Reading a nanobody interface on an Fe/B12 periplasmic-binding domain protein

The target is an Fe/B12 periplasmic-binding domain-containing protein from Bacteroidota, and the binder is a nanobody. The structures and binding effects described here are plausible, but all are computed predictions, not measurements.

Target sequence: MLSEIVSPNPEAPVMVIFGGSPIRRAEVLNLIKSIDADITAYGVLSQEEGLQLLQSLPLVSLVLIGGRYTEDQRFAIKQFIADKLPHTAVTEPGWAYTYNDENIKKDLTKKLAEKMIIRNINNKTK
Starting nanobody: DVQLQESGGGLVQAGGSLRLSCAASGSILSFYLLGWWRQAPGKEREFVARIAGSFIISLADSVKGRFTISIDSAENTLALQMNRLKPEDTAVYYCFARSESSYWGQGTQVTVSS

Structure prediction before any mutation:
Amino acid sequence: MLSEIVSPNPEAPVMVIFGGSPIRRAEVLNLIKSIDADITAYGVLSQEEGLQLLQSLPLVSLVLIGGRYTEDQRFAIKQFIADKLPHTAVTEPGWAYTYNDENIKKDLTKKLAEKMIIRNINNKTK
Amino acid sequence: DVQLQESGGGLVQAGGSLRLSCAASGSILSFYLLGWWRQAPGKEREFVARIAGSFIISLADSVKGRFTISIDSAENTLALQMNRLKPEDTAVYYCFARSESSYWGQGTQVTVSS
């Protein structure tokens, strides 16, 4: 159920991906890996699974909400983040921008770069 | 100010087992990421095992099936059970804990003789 890419860097940014299917979740995880090997990402396949994970990992820097999640599911996820994870960024392919790999990669790169800059200032690693 | 202290290292023959423990000065469950890294002489520190959110376990490919990571709530420790040890597992093993800040232990030596 849970899929993952775990960075060998313990200080790597942490992402959660709300995927719509096992195949597309795997493709998105591979896309993330192609952007920066220094990212740890967890991919879930349901709102329930993802919210449980976010409750356990307040360190999450970025959440990707897949395009197949309904308006109600999306609202609940974003409300939880706004309430409990105010520093966690959200990317919404197919809802905030046109769903394709190029746009997903662009938005991920931008938002992860912002989080990595903040992390590097506040912490010496390794 | 969290302090982490590893214990359980030592000398063991290939095929043997060791159990490492990492004690924290505060509650071990207050950390969101817990894990073990190791460093062999002349090599970079490398990932061994991690628990995220108290239930998501990740293991390096080189130790899957041989190592088990767990939280011992009764002892308030992070544990690493190492079975079927190989000479290649020889390294200093470091405990890592992350909440809003990150903390490393000072390390415990594991030496596996052939």

Residues are numbered sequentially along each chain, not by an antibody scheme. The site on the target combines a loop running from about Glu4 to Glu11, the strand residue Tyr42, a helix containing Leu53 and Ser56, and the loop Leu57 to Leu59. In the starting model, the binder's Trp37, Phe96 and Trp104 lie against target Pro10, and its Phe47 meets Val6. In CDR1, Tyr32 covers Pro58 and Leu59. In CDR2, Ile56 reaches Leu2, Tyr42 and Leu53, while Ser58 hydrogen-bonds to Glu4. In CDR3, Arg98 forms a salt bridge with Glu11, and Ser102 hydrogen-bonds to the same residue.

Each question changes the template, meaning the best design so far. Guess before reading the answer.

Question 1. Binder residue 50 lies in CDR2, near target Tyr42. How does R50Q affect binding? Prediction: the mutation is predicted to improve binding, and it joins the template. Arg50 only grazes Val6, Thr40 and Tyr42, whereas Gln50 hydrogen-bonds to Tyr42. A likely reason is that a neutral, polar side chain suits this spot better than a long charged one.

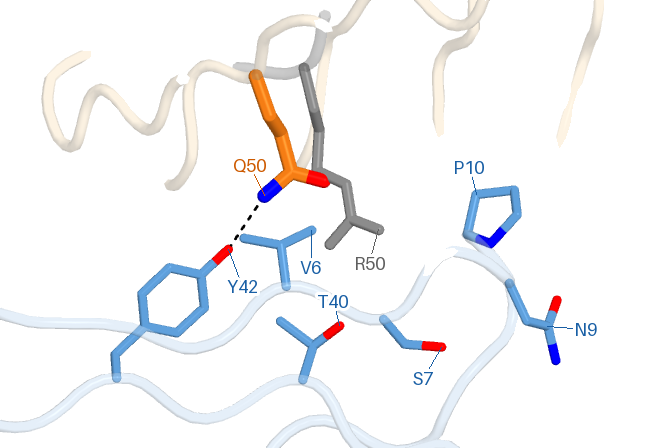
Close-up of R50Q, with the old side chain in gray, the new one in orange and target residues, including Val6 and Tyr42, in blue. Throughout, dashed lines are the polar contacts of just the one model drawn; a bond that most other predictions lack is treated as absent in the text.

Question 2. Two CDR2 mutations, I56F and L59H, are combined with R98Y in CDR3. How does the design compare with the template? Prediction: it scores far below, so the template stays. Ile56 had covered Leu2, Tyr42 and Leu53, and Arg98 had held Glu11 and the backbone of Pro10 and Ala12; Leu59 merely grazed Glu4. The new model offers no dependable placement. Losing the positive charge facing Glu11 may contribute, but the three changes cannot be separated.

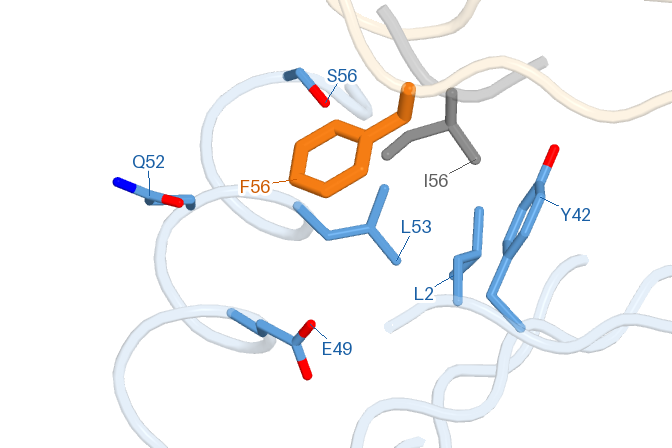
Close-up of I56F, with target residues including Leu2, Tyr42 and Leu53.

Question 3. What happens when S58G in CDR2 is joined by S99F and S102R in CDR3? Prediction: the combination is predicted to impair binding severely, and the template is kept. Ser58 and Ser102 had hydrogen-bonded to Glu4 and Glu11, while Ser99 lightly touched Leu59. None of the replacements has a trustworthy modelled position. Glycine has no side chain with which to replace the Glu4 hydrogen bond, a possible part of the loss, though the blame remains shared.

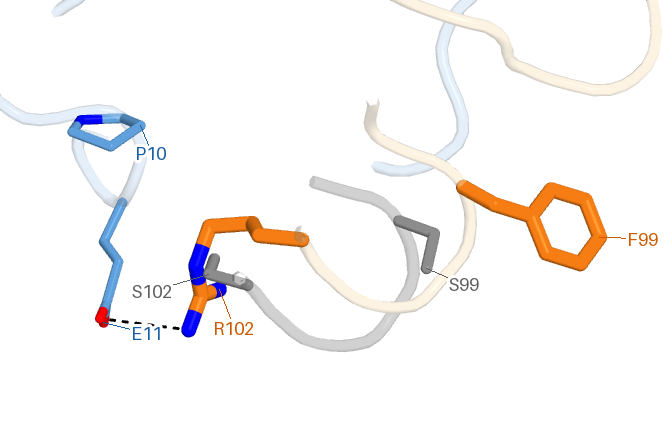
Close-up of S102R and S99F, with target residues Pro10 and Glu11.

Question 4. The next design carries F55R and L59Q in CDR2 and S99I in CDR3. Is it an advance on the template? Prediction: it is computed to be strongly unfavorable and is set aside. Phe55 had rested against Gln52 and Ser56, while Leu59 and Ser99 made only slight contact with Glu4 and Leu59 of the target. The changed interface cannot be modelled with confidence. Swapping an aromatic ring for a charged chain at 55 may hurt, but this design does not isolate it.

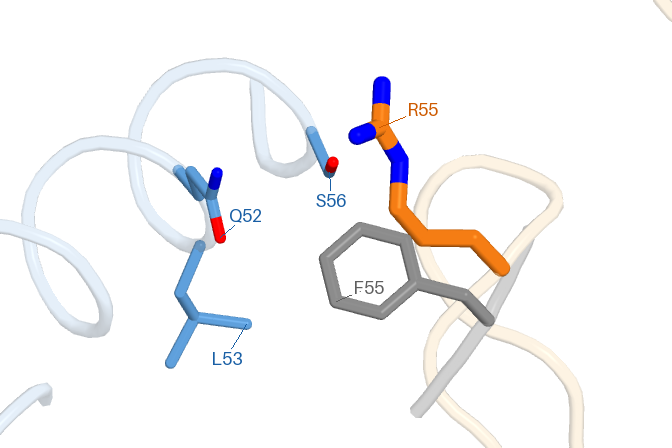
Close-up of F55R, with target residues Gln52, Leu53 and Ser56.

Question 5. Residue 33 sits in CDR1. What does L33E do on this template? Prediction: the mutation is predicted to be highly damaging, so Leu33 remains. The leucine had lain against target Leu57 and Leu59, and with glutamate the model finds no reliable arrangement. Placing a negative charge beside two greasy leucines is a plausible cause in this context.

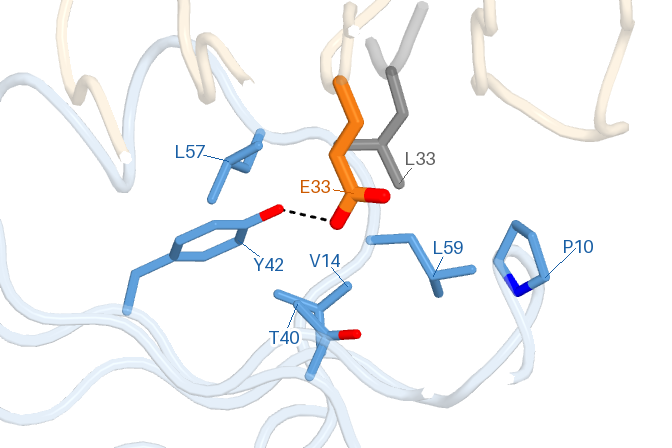
Close-up of L33E, with target residues including Tyr42, Leu57 and Leu59.

Question 6. Gly53 is a small CDR2 residue near target Ser56 and Leu57. What is the effect of G53E? Prediction: binding is predicted to diminish greatly, and the glycine stays. Gly53 makes only glancing contact with those two residues, yet its replacement leaves the complex without a convincing pose. The larger, charged side chain may be poorly accommodated here.

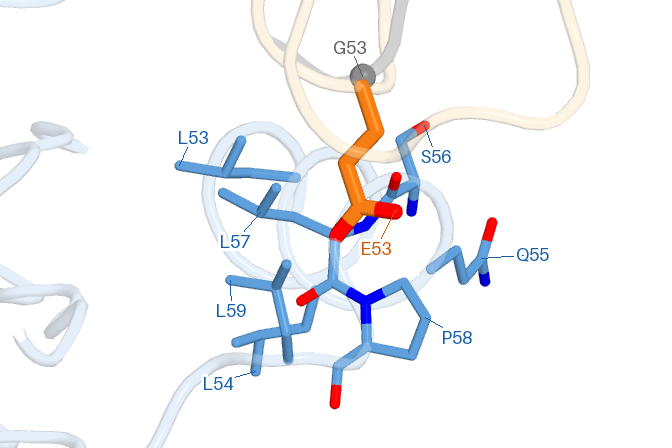
Close-up of G53E, laid onto the earlier design's pose, with target residues including Ser56 and Leu57.

Question 7. Three CDR2 mutations arrive together: G53E, F55W and S58K. Do they help or hurt? Prediction: the design scores far below the template, which is unchanged. Before the edits, Phe55 met Gln52 and Ser56, Ser58 hydrogen-bonded to Glu4, and Gly53 only skimmed the surface. Afterward, no contact can be assigned confidently. G53E is already predicted to be damaging alone, so this result says little about tryptophan at 55 or lysine at 58.

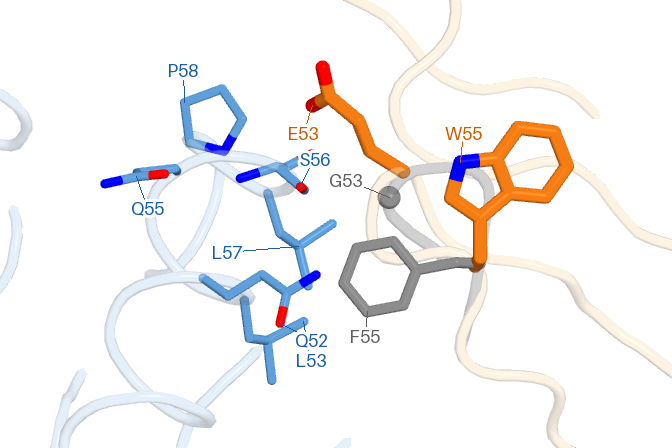
Close-up of G53E and F55W, laid onto the earlier design's pose, with target residues including Gln52, Ser56 and Leu57.

Question 8. How does the template respond to L33F in CDR1, I57M in CDR2 and R98E in CDR3? Prediction: the set is predicted to be severely damaging and is not adopted. Leu33 had covered Leu57 and Leu59, Ile57 had barely met Glu4, and Arg98 had engaged Glu11. The variant's binding mode is unresolved. R98E puts a negative charge opposite negative Glu11, a likely source of repulsion, although the other changes may matter too.

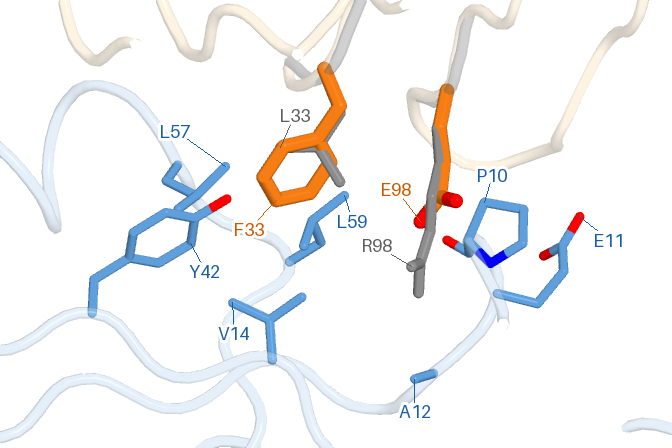
Close-up of R98E and L33F, laid onto the earlier design's pose, with target residues including Glu11, Leu57 and Leu59.

Question 9. Ser102 is in CDR3, close to target Glu11. What does S102L do? Prediction: the mutation is computed to be unfavorable, and serine is retained. Its hydrogen bond to Glu11 disappears, while Leu102 rests on Pro10 instead. Elsewhere, Trp37 gives up a hydrogen bond to the backbone of Pro8 but gains contact with its side chain, and Phe55 leaves Ser56. The simplest inference is that leucine cannot replace the polar link to Glu11.

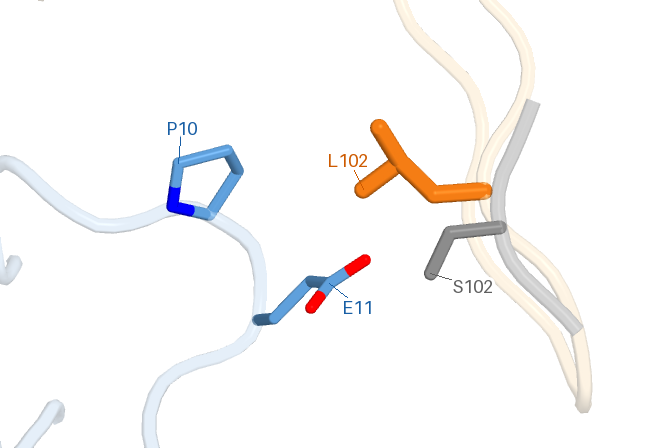
Close-up of S102L, with target residues Pro10 and Glu11.

Question 10. This design combines I56Y in CDR2 with F96W and S102T in CDR3. Where does it land relative to the template? Prediction: it scores above, and all three mutations are carried forward. Tyr56 keeps contact with Leu2 and Tyr42 while adding hydrogen bonds to Glu4 and the backbone of Leu2. Trp96 still covers Pro10, and Thr102 keeps the hydrogen bond to Glu11 while also resting against it. Tyrosine's mix of ring and polar group may suit this mixed surface, but the gain belongs to the trio.

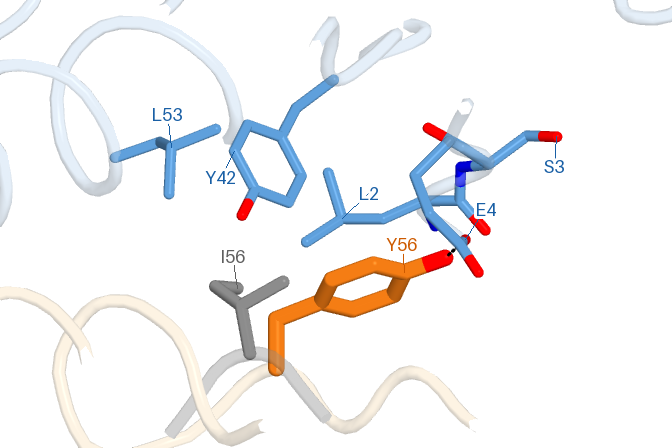
Close-up of I56Y, with target residues including Leu2, Glu4 and Tyr42.

Question 11. Tyr32 belongs to CDR1. What follows from Y32M? Prediction: the mutation is predicted to impair binding severely, so tyrosine stays. Surprisingly, Met32 retains contact with Pro58 and Leu59 and adds Leu57. Ala52 loses Leu57 and Thr102 loses its packing against Glu11, while Arg98 and Glu100 gain contacts. This mixed balance does not explain so large a drop.

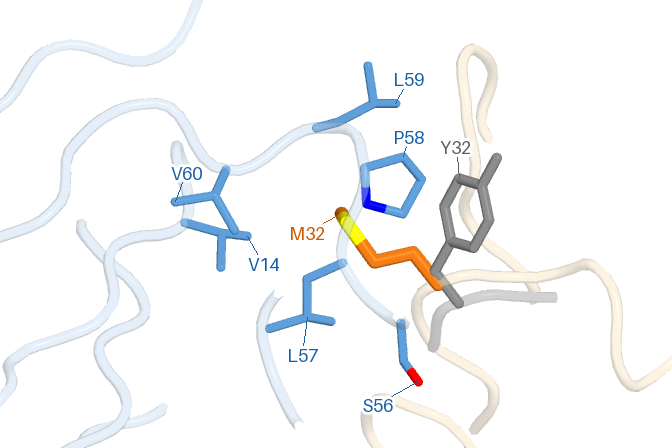
Close-up of Y32M, with target residues including Leu57, Pro58 and Leu59.

Question 12. What if Y32H in CDR1 is paired with Y56D and S58N in CDR2? Prediction: the combination is computed to be strongly unfavorable, and the template stands. Tyr32 had covered Pro58 and Leu59, Tyr56 had engaged Leu2, Glu4 and Tyr42, and Ser58 had hydrogen-bonded to Glu4. The model now gives no secure pose. Aspartate at 56 brings negative charge near Glu4, a plausible penalty, but not one this design isolates.

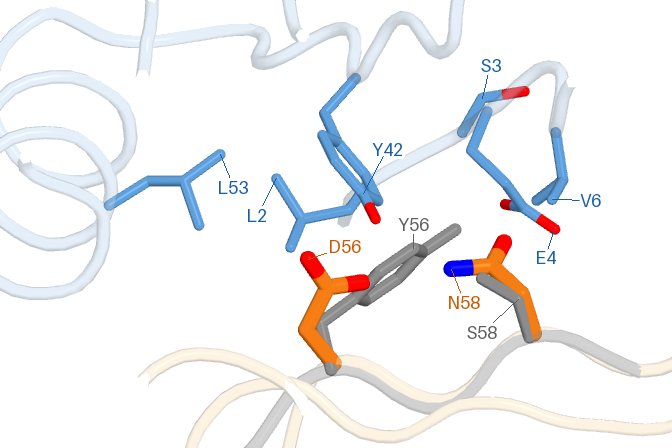
Close-up of Y56D and S58N, laid onto the earlier design's pose, with target residues including Leu2, Glu4 and Tyr42.

Question 13. Position 50 in CDR2 now holds glutamine. How does Q50V fare? Prediction: it scores far below the template, and Gln50 is kept. The hydrogen bond to Tyr42 is lost, leaving Val50 with only a light touch. New contacts appear elsewhere, including a salt bridge from Lys64 to Glu4, but they do not rescue the score. Valine's inability to hydrogen-bond through its side chain is the likely problem.

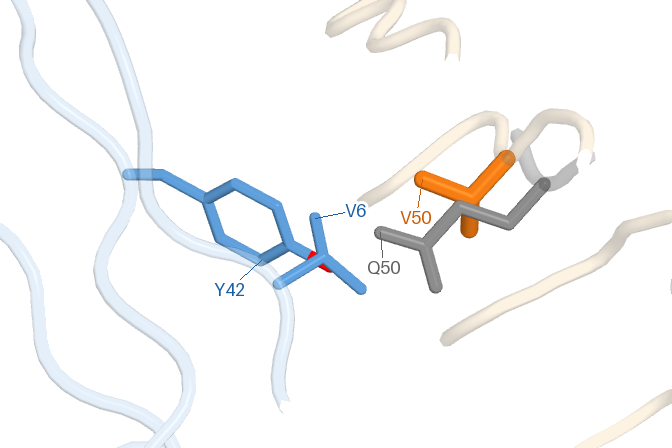
Close-up of Q50V, with target residues Val6 and Tyr42.

Question 14. L33E is tried in CDR1 on the present template, which carries Tyr56, Trp96 and Thr102. What does it do here? Prediction: the mutation is predicted to be advantageous, and Glu33 enters the template. Leu33 now only brushes Val14, Tyr42, Leu57 and Leu59, whereas Glu33 hydrogen-bonds to Tyr42. Gln50 and Tyr56 also gain contacts, although Arg98 and Thr102 each lose a hydrogen bond. A polar partner for Tyr42 may explain the gain; what makes this background more receptive than the one in Question 5 is not isolated.

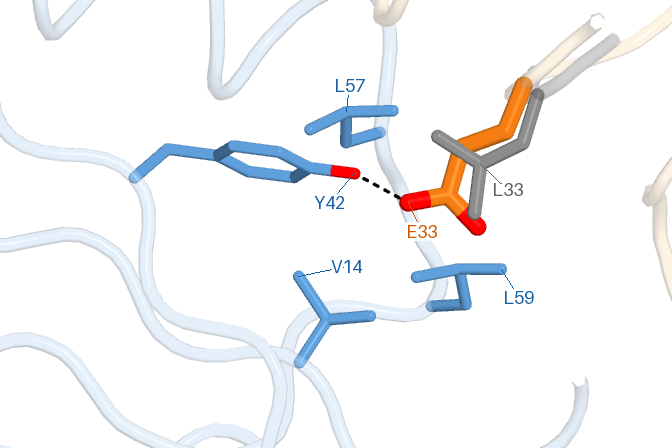
Close-up of L33E, with target residues Val14, Tyr42, Leu57 and Leu59.

Question 15. Ser99 lies in CDR3 beside target Leu59. What does S99I change? Prediction: binding is predicted to diminish greatly, and serine remains. Both side chains make only marginal contact with Leu59. Ala52 loses Leu57 and Tyr56 loses Glu4, while Arg98 gains a hydrogen bond to the backbone of Pro10. These shifts are too modest to account for the size of the loss.

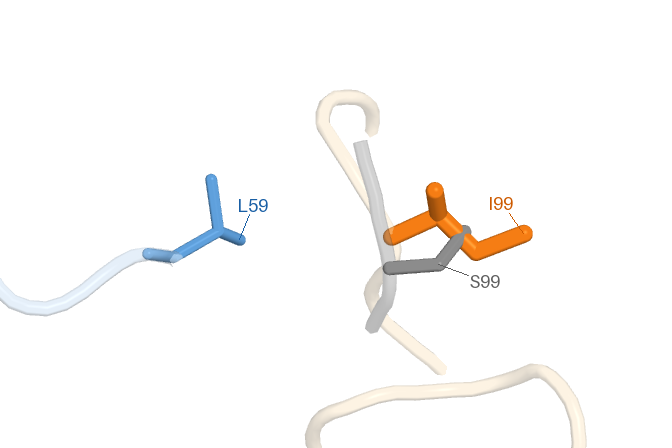
Close-up of S99I, with target residue Leu59.

Question 16. Phe55 is at the CDR2 edge of the interface. Can histidine take its place through F55H? Prediction: the mutation is predicted to be highly damaging, so Phe55 stays. The phenylalanine covers Glu49, Gln52 and Leu53, but His55 holds no lasting contact with the target. Nearby, Gln50 and Tyr56 also lose contacts with Tyr42, Gly43 and Glu4. Histidine's smaller, more polar ring probably covers this patch less well.

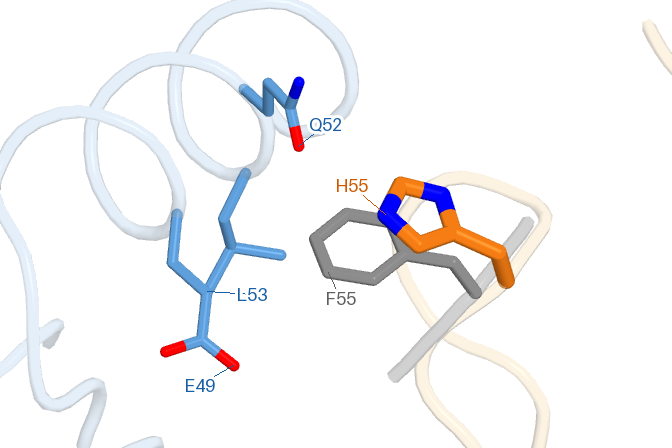
Close-up of F55H, with target residues Glu49, Gln52 and Leu53.

Question 17. E33L in CDR1 is combined with R98W and S99D in CDR3. What is the result? Prediction: the design scores far below the template and is rejected. Glu33 had hydrogen-bonded to Tyr42, and Arg98 had held Glu11 despite the like charge of nearby Arg119; Ser99 had made slight contact with Leu59. No replacement has a credible modelled pose. Losing the polar group at 33 and the positive charge at 98 may both contribute, but their shares are unknown.

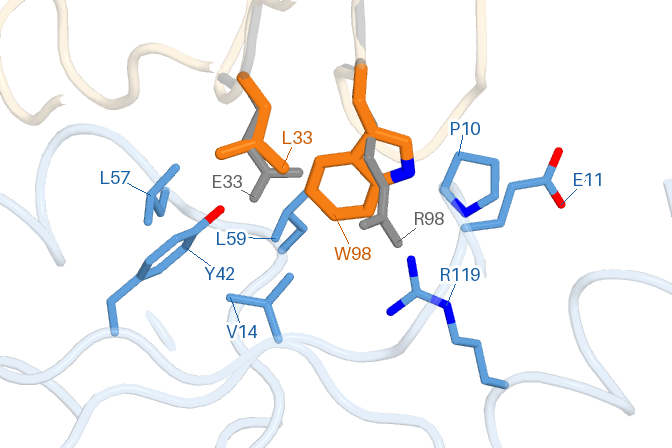
Close-up of R98W and E33L, laid onto the earlier design's pose, with target residues including Glu11, Tyr42 and Arg119.

The best design overall is the template after Question 14. It differs from the start by L33E, R50Q, I56Y, F96W and S102T, and is predicted to bind far better.

Final nanobody: DVQLQESGGGLVQAGGSLRLSCAASGSILSFYELGWWRQAPGKEREFVAQIAGSFYISLADSVKGRFTISIDSAENTLALQMNRLKPEDTAVYYCWARSESTYWGQGTQVTVSS

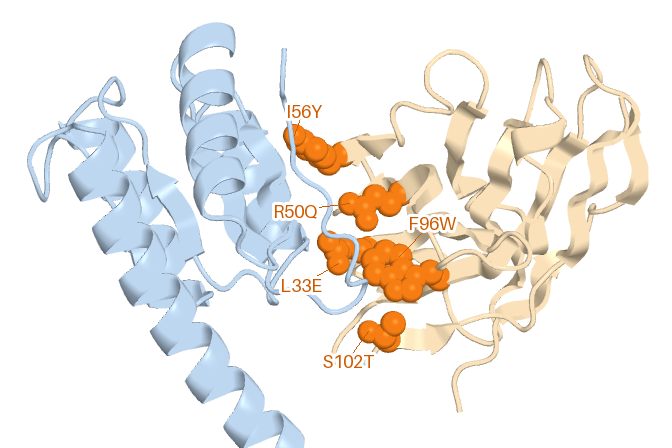
The whole final complex, with the target in pale blue, the binder in pale orange and the side chains that differ from the start as orange spheres.

What does this target want from a binder? The predictions favor polar, hydrogen-bonding side chains facing Tyr42: glutamine at 50 and, on the final background, glutamate at 33. They favor aromatic cover over the proline-rich loop, with Trp37, Trp96 and Trp104 at Pro10, and Phe55 against the helix around Gln52 and Leu53. Tyr56 joins ring contacts to hydrogen bonds, though its benefit was seen only alongside two other mutations.

Near Glu11, the predictions favor Arg98 and a small hydroxyl-bearing residue at 102, while leucine there is unfavorable. Every replacement of Arg98 or Ser58 fails, but always in company, so their importance is suggested, not isolated. Tyr32, Gly53 and Ser99 are best left alone: single mutations Y32M, G53E and S99I are each predicted to be very damaging, even where contacts do not show why. Above all, retest a mutation when its surroundings change, because L33E reverses its predicted effect between two templates.